# Minibinder design against a luciferase-like protein

The target is a luciferase-like domain-containing protein from Actinomycetota.

Target sequence: MLSYYLMKIDVLLSGDLEEVAGLSQDLSGAGVDGLFTYEGKSDVFFPLVRAGELTDCKLYTNVAIAIPRSPMHLAYQSWDLQRLSKGKFALGIGSQIRPHIENRYGSVWDSPLGQMRETIEATKAIFNSWHSRSKLDFVGKWTRHTLSSPMLTPDPLPCEPPPIWLAALGPKMTALAGEVADGLLVHPFTSQSHLEIHTIPNLSSGFAKRNGSAENFVVTVGAIVGVHDGSEESKLKSEMTVRSLLGFYGSTPAYKPVLETHGWSDLQPILRQLTKEGKWDQLGSVFDSNQVSTLSVVGTPSEVGAELTRRFSGIADRLALSIPQGIQSNDLSLLIDSIDR

Starting binder: RDVDVEAEVVFQGPGLIIVLYSDGSNVPVAYSNNPFGDDDDDDDDDDFLDLFNSPAYIRTIKELLEAFGVDVSDLPDDSEDLLFELDDAIRR

A model of the two together, with the target as the first chain:
């Protein structure tokens, strides 16, 4: 809040592994500060290896699904990416939902708050052991790391260990990020008011429980953006695409608290009923123009950059842009140039 | 939706696509959830799977397949099978 740090702008690195080298160079050339991945058709880490070799961008997973992964595997992957990127990697993690953990990853869903806490604490214990060359001795409820050997221990980094950023939707997971993580990843379905009234206070309650300083803590906020060229066709396309994304997220029970912050909680059951009826094309029309402008930013590249600055400067250290209709490199450059950084 | 309506994917991201039909309508189609999860929503996670398997969802995916030129008359009413067909159609 007291920070006047220039806000950093990140975009999704998406594509087949063969294509991401060129994509990362194009995005870096447009002036983005960071590139992030998610678990889709490709591995979440491998595209960042390609980008780290070819660009100087900040690199992060947004997110790696943590519960099915050993903290030791997370640690090796993160250490290598931190070395490759010369200190510009962050491990972003999320819990996913039970059906994915059990039926896609074949893993155990027990206590997501506890499992995410232990993943962070175990991974940090491994990092500390490697960085300081001290004995590894971590014993938790789900994982145990007490065996080490010089032949299995990577060389110390010439920089700090990778930070661990926690993705959180609810107040308890948000507070957990403040208590044990090095950053918070906020989902793009949010608003300035929800951040100020709920997200930041919940994060602060976690800071109060923290062992150590939060001075280097990073808040990365997702932002839903529609970009047009000023023509009526472009305006309509960008607004309709943003409205569709808002309609989908707003229909989902997990995101209802954002609507509640604005007194719009009645929208969620309306949107949900439309999805149950297969009326997906009607979701975006449920929002009025004030609601769209509260939950997203639509405009020309320079209008978008100015509004993102006004809305999120002093709250977010980084913006992870969600641009459902896409954006051309020249327009992305104009958007980034218009952000007060 | 008219039989001559064509479709174009205008967004493909985590857990959904957004389709623009030639009549100007814009439709989000969820095919997975968002990976953030919520510590308070254990029963809401199951609700997504119920939507994914619903007759309305099946109908939506079949309509999309037809808009991409796929003959759906012999395709099963199974959301996973239909989503693989849709993925193939989008890649073409």
């Amino acid at each position: 809040m007291l920070s006047y740090y220039l806000m950093k702008i990140d975009v999704l690195l998406s594509g087949d592994l063969e294509e991401v080298a060129g994509l990362s160079q194009d995005l870096s050339g447009a002036g983005v500060d960071g590139l992030f991945t998610y678990e889709g058709k490709s591995d979440v880490f491998f595209p960042l290896v390609r980008a780290g070799e070819l660009t100087d961008c900040k690199l992060y997973t947004n997110v790696a699904i943590a519960i099915p992964r050993s903290p030791m595997h997370l640690a090796y992957q993160s250490w290598d990416l931190q070395r490759l990127s010369k200190g510009k990697f962050a491990l972003g993690i999320g819990s996913q939902i039970r059906p994915h953990i059990e039926n896609r990853y074949g893993s155990v869903w027990d206590s997501p708050l506890g499992q995410m806490r232990e993943t962070i604490e175990a991974t940090k214990a491994i990092f500390n052991s490697w960085h300081s060359r001290s004995k590894l001795d971590f014993v938790g409820k789900w994982t145990r790391h007490t065996l080490s050997s010089p032949m299995l221990t990577p060389d110390p980094l010439p920089c700090e260990p990778p930070p661990i950023w926690l993705a959180a939707l609810g107040p308890k997971m948000t507070a957990l990020a403040g208590e044990v993580a090095d950053g918070l990843l906020v989902h793009p379905f949010t608003s300035q008011s929800h951040l100020e009234i709920h997200t930041i206070p919940n994060l602060s309650s976690g800071f109060a429980k923290r062992n150590g300083s939060a001075e280097n803590f990073v808040v990365t906020v997702g932002a839903i953006v529609g970009v047009h060229d000023g023509s009526e066709e472009s305006k309509l396309k960008s607004e309709m695409t943003v409205r569709s994304l808002l309609g989908f997220y707003g229909s989902t029970p997990a995101y209802k608290p954002v609507l509640e912050t604005h007194g719009w909680s009645d929208l969620q059951p309306i949107l949900r009923q439309l999805t149950k009826e297969g009326k997906w094309d009607q979701l975006g029309s449920v929002f009025d123009s004030n609601q769209v402008s509260t939950l997203s930013v639509v405009g020309t590249p320079s209008e978008v950059g100015a509004e993102l600055t006004r809305r999120f400067s002093g709250i977010a250290d980084r913006l992870a842009l969600s641009i459902p209709q896409g954006i051309q490199s020249n327009d992305l450059s104009l958007l980034i140039d218009s952000i007060d950084r | 939706r008219d039989v001559d309506v064509e479709a174009e994917v205008v967004f493909q991201g985590p857990g959904l696509i957004i389709v623009l039909y030639s009549d100007g309508s814009n439709v989000p189609v969820a095919y997975s959830n968002n990976p953030f999860g919520d510590d308070d929503d254990d029963d809401d996670d199951d609700d997504f799977l119920d939507l994914f398997n619903s007759p309305a969802y099946i109908r939506t995916i079949k309509e999309l397949l037809e808009a991409f030129g796929v003959d759906v008359s012999d395709l099963p009413d199974d959301s996973e099978d239909l989503l693989f067909e849709l993925d193939d159609a989008i890649r073409r």

However plausible, the structures and binding effects described here are computed predictions, not measurements.

## Round 1: N to R at position 34

Swapping N to R at binder position 34 leaves predicted binding essentially unchanged. This loop residue trades a hydrogen bond to target H187 for a backbone bond to Q96 and contacts with I97, L169, A254 and Y255, perhaps an even exchange. The starting design remains the reference, the best so far, on which each round builds.

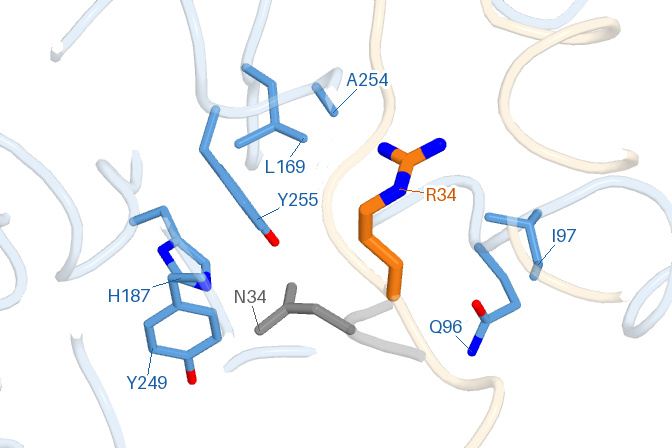
N to R at position 34, with the old side chain gray, the new one orange, and target residues including Q96, H187 and Y255 blue. The close-ups each come from a single predicted structure, whose polar contacts are dashed; the text counts only contacts that most of the models share.

## Round 2: N to A at position 26

With N to A at position 26, the binder is predicted to bind more tightly and becomes the reference. On its third strand, asparagine hydrogen-bonds to target T241 and S244, whereas alanine simply rests against M240 and T241. Those bonds may not repay the cost of stripping water from the amide.

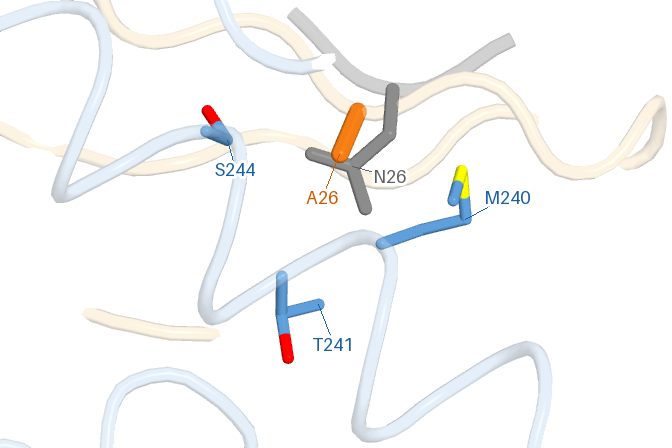
N to A at position 26, beside target M240, T241 and S244.

## Round 3: P to S at position 28

P to S at position 28 brings a large predicted loss and is dropped. Proline, also on the third strand, nestles against target S244, F248 and W280. Serine hydrogen-bonds to S244 but leaves both aromatic rings, suggesting that polar bonds cannot replace nonpolar contact here.

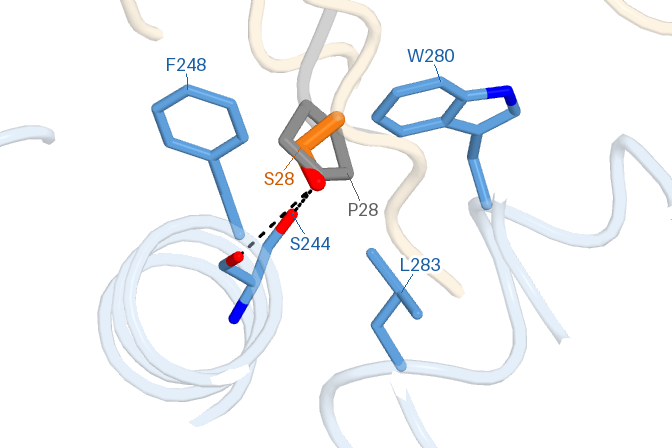
P to S at position 28, with target S244, F248 and W280.

## Round 4: P to Y at position 28

The P to Y variant at position 28 is predicted to bind more weakly, so proline stays. Tyrosine retains proline's partners and adds target L283, but binder A26 loses target M240 and binder F11 loses target I323. The bulkier ring may disturb how the sheet sits.

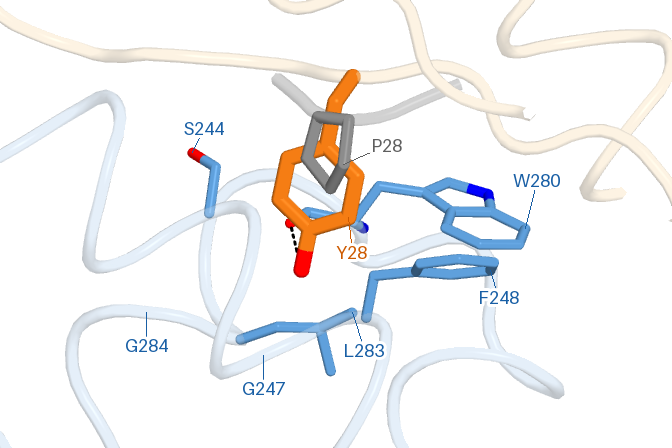
P to Y at position 28, with target F248, W280 and L283.

## Round 5: D to F at position 39

D to F at position 39 gives a predicted loss and is set aside. The loop aspartate hydrogen-bonds to the backbone of target K172 and M173, near the start of a helix, where a negative charge is generally favorable. Phenylalanine lies against target I97 and W109 instead, probably costing the loop an anchor.

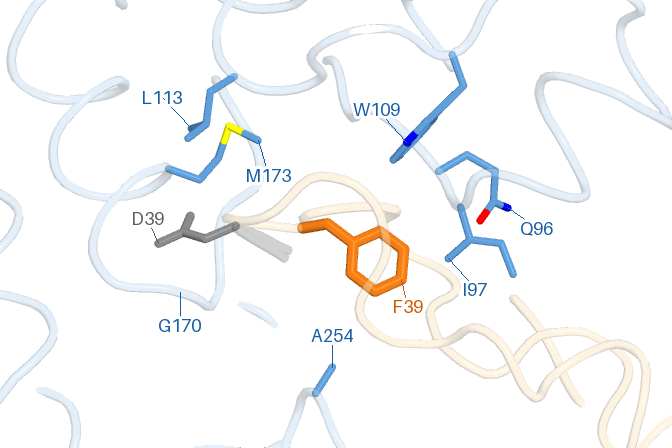
D to F at position 39, among target I97, W109, G170 and M173.

## Round 6: S to H at position 25, A to W at 30, F to V at 36

Together, S to H at position 25, A to W at 30 and F to V at 36 produce a predicted loss, and none is kept. Histidine gains target D281, and tryptophan adds target T275 to alanine's F248 contact. Valine keeps target L169 and gains Y255 but gives up A167, L185, V186 and H187. An underfilled pocket is plausible, though no swap is isolated.

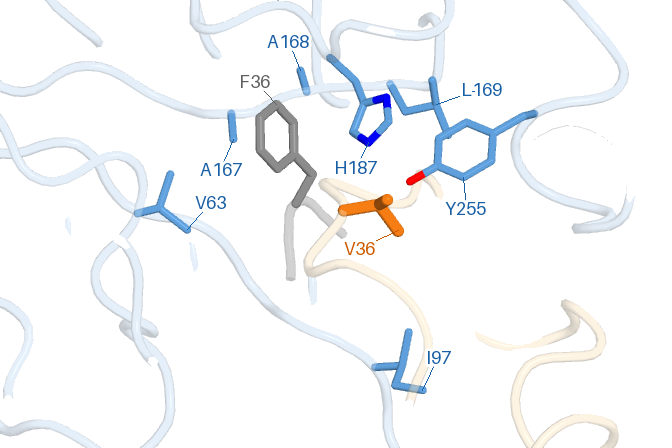
F to V at position 36, with target A167, L169, H187 and Y255.

## Round 7: L to N at position 16

After L to N at position 16, the design is predicted to bind more weakly, and the reference stands. From the second strand, leucine meets target L245, F248 and Y249, while asparagine reaches only F248. A polar amide seems poorly suited to this hydrophobic patch.

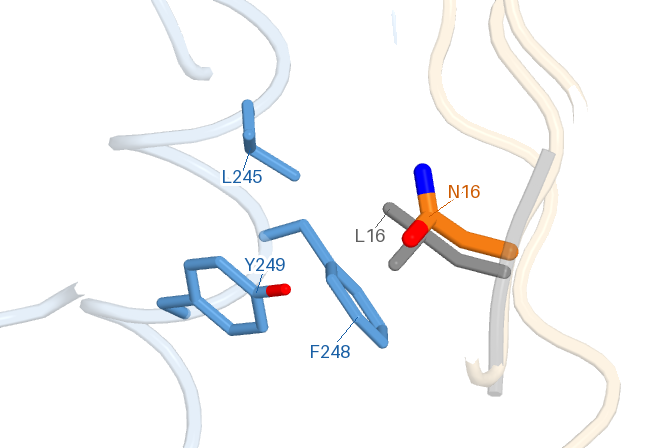
L to N at position 16, facing target L245, F248 and Y249.

## Round 8: A to P at position 30

A to P at position 30 yields a predicted gain and is carried forward. In the reference, alanine touches only target F248. Proline spans both F248 and W280, and binder T60 gains a hydrogen bond to that tryptophan. The compact ring likely fits the aromatic pair while stiffening the backbone.

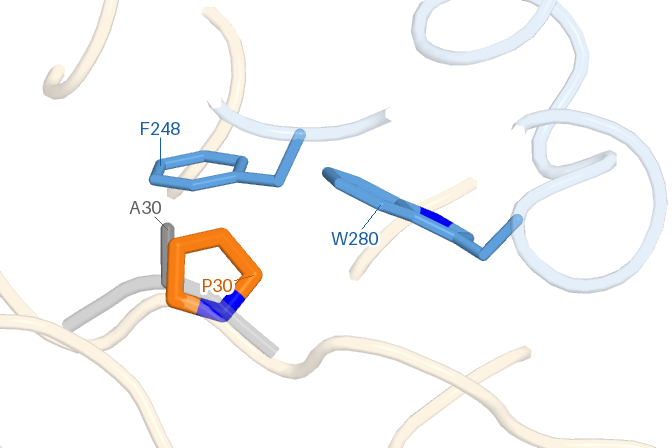
A to P at position 30, beside target F248 and W280.

## Round 9: S to M at position 25

A predicted loss follows S to M at position 25, so serine stays. Serine only grazes target M240 and D281, whereas methionine leans on D281, placing a nonpolar group beside a charge. Binder P28 also loses target L283, and binder T60 its bond to target W280; any of these might contribute.

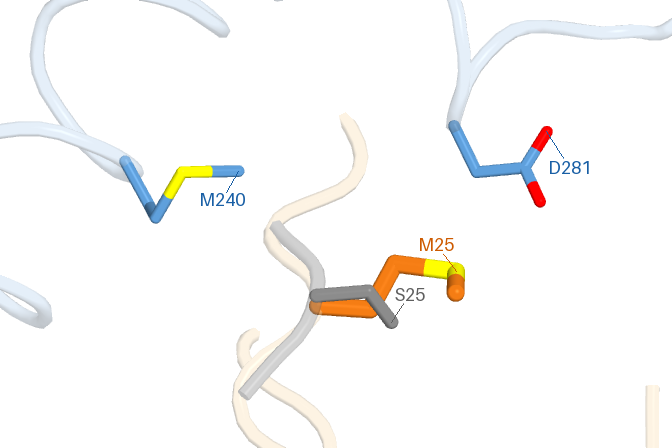
S to M at position 25, near target M240 and D281.

## Round 10: D to H at position 39

With D to H at position 39, the binder is predicted to bind more weakly, and the swap is dropped. Aspartate's bonds to the target backbone at K172 and M173 disappear, and histidine merely brushes I97 and M173. Polarity alone appears insufficient here.

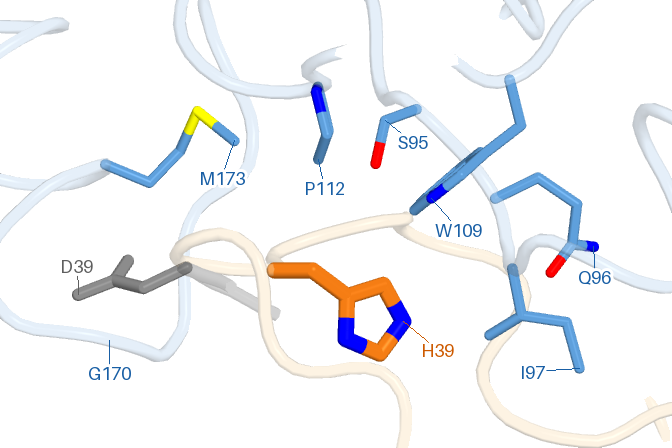
D to H at position 39, with target I97, G170 and M173.

## Round 11: D to F at position 39

Repeated on the reference that now carries P30, D to F at position 39 again gives a predicted loss and is discarded. This time the ring settles against target L169 and A254. The same backbone bonds vanish with every replacement, pointing to their loss as the shared cause.

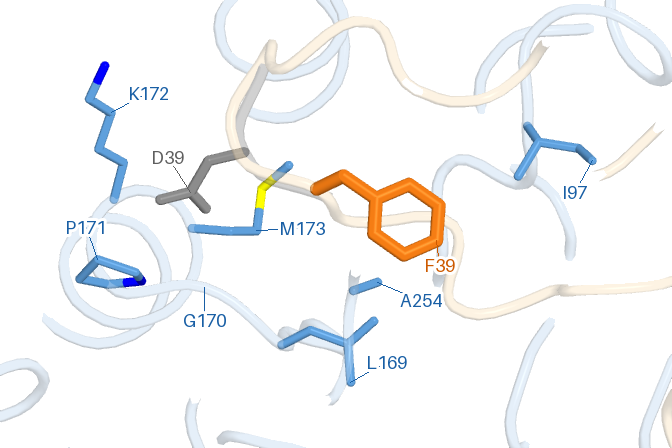
D to F at position 39, among target L169, K172, M173 and A254.

## Round 12: D to F at position 47

The D to F variant at position 47 is predicted to bind more tightly and becomes the reference. In the binder's first helix, aspartate forms a salt bridge with target R272. Phenylalanine stays against R272 and also covers S251, T252 and P253. The broader contact apparently outweighs the charge pair.

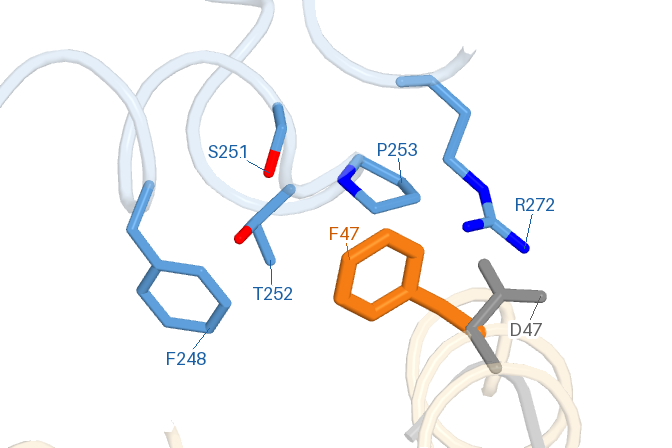
D to F at position 47, with target S251, T252, P253 and R272.

## Round 13: G to Q at position 37, D to Q at 40, D to N at 45

Combining G to Q at position 37, D to Q at 40 and D to N at 45 brings a predicted loss, leaving the reference unchanged. Position 37 loses its backbone bond to target L169, and position 40 lets go of target P112 and L113. Position 45 still touches target P99. The two loop swaps look the likelier causes, but neither is tested alone.

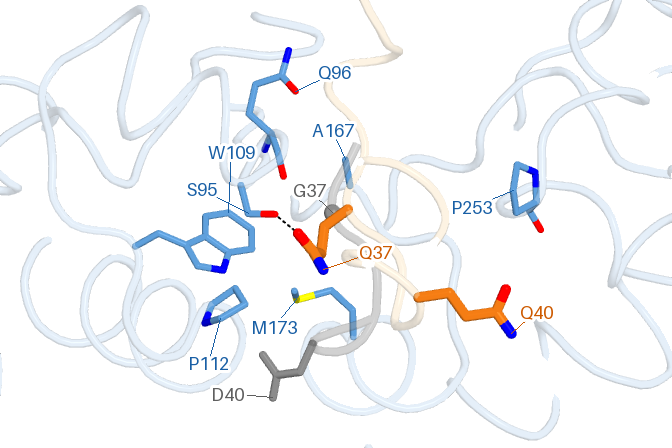
G to Q at position 37 and D to Q at 40, near target S95, Q96 and P112.

## Round 14: F to Y at position 36

F to Y at position 36 is predicted to be about neutral, and phenylalanine is retained. Tyrosine preserves the contacts with target A167, L169, L185, V186 and H187, adding V63 and a hydrogen bond to N62. That bond may only offset the cost of burying a hydroxyl.

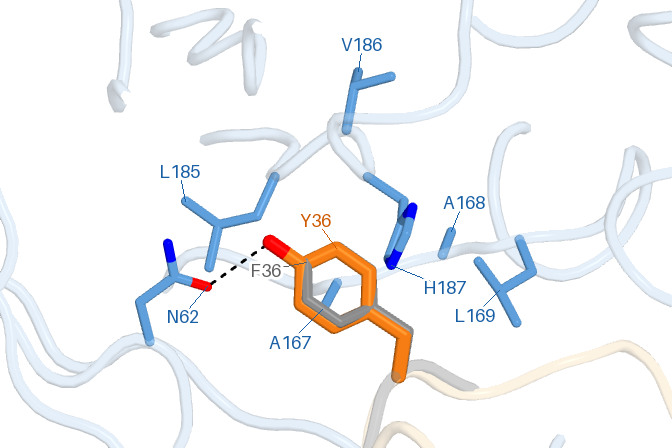
F to Y at position 36, with target N62, L169, L185 and H187.

## Round 15: I to V at position 18, D to N at 38, T to V at 60

I to V at position 18, D to N at 38 and T to V at 60 together deliver a predicted gain, and all enter the reference. Binder V18 keeps isoleucine's contacts with target T241, S244 and L245. Position 38 goes from resting on target L169 to skimming that area. Binder V60 gives up threonine's hydrogen bond to target W280 but still touches the ring and adds G278. These contacts do not reveal which swap matters.

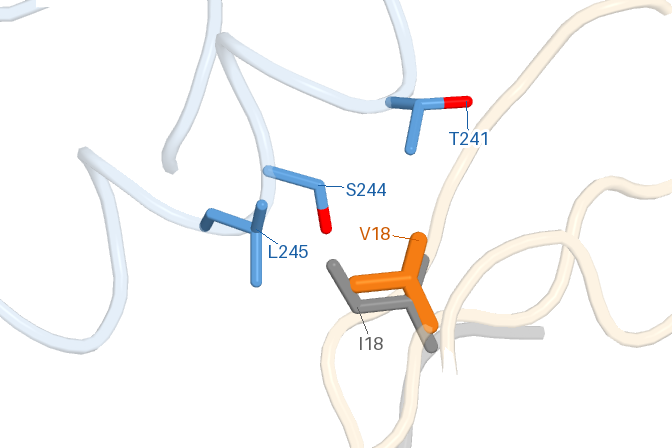
I to V at position 18, facing target T241, S244 and L245.

## Round 16: P to T at position 30

With P to T at position 30, the design is predicted to bind far more weakly, so proline stays. Threonine keeps target F248 but misses W280, as alanine did, and binder Y31 and N33 lose hydrogen bonds to target Y38 and H100, respectively. Proline may both bridge the aromatic pair and position the following loop.

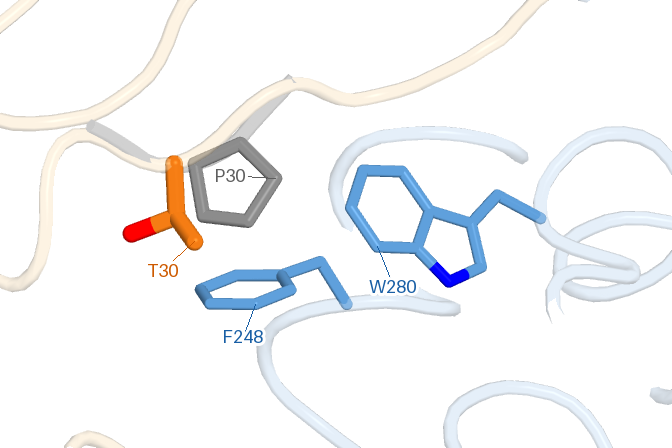
P to T at position 30, beside target F248 and W280.

## The resulting design

The best design comes from round 15 and is predicted to bind far more tightly than the start. It carries I to V at position 18, N to A at 26, A to P at 30, D to N at 38, D to F at 47 and T to V at 60.

Final binder: RDVDVEAEVVFQGPGLIVVLYSDGSAVPVPYSNNPFGNDDDDDDDDFFLDLFNSPAYIRVIKELLEAFGVDVSDLPDDSEDLLFELDDAIRR

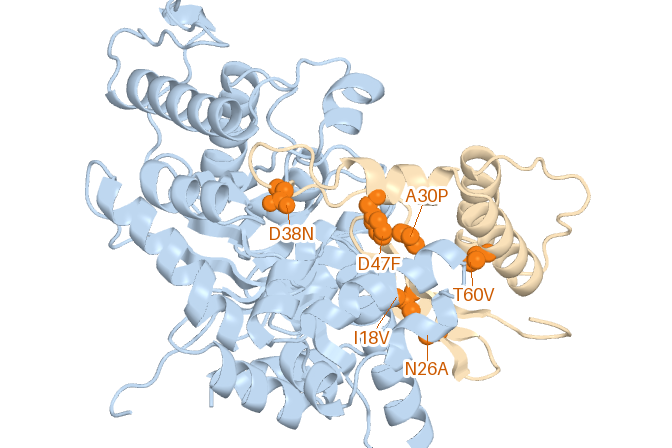
The whole final complex, with the target pale blue, the binder pale orange and side chains that differ from the start as orange spheres.

## What this target wants from a binder

The predictions favor compact nonpolar side chains along the target surface running from M240 to Y249 and across to W280. On the binder, that means leucine at 16, alanine at 26 and, above all, prolines at 28 and 30. They also favor phenylalanine at 47 against target P253 and R272, and aspartate at 39 for the target backbone at K172 and M173. Either phenylalanine or tyrosine at 36 suits the pocket by target L185 and H187. Binder V18, N38 and V60 are supported only as a set.

The models argue against polar replacements at 16, 28 and 30, a bulky ring at 28, methionine at 25 and aromatic residues at 39. Extra hydrogen bonds alone are a poor guide to predicted binding; a close nonpolar fit, with the aspartate anchor preserved, appears to matter more.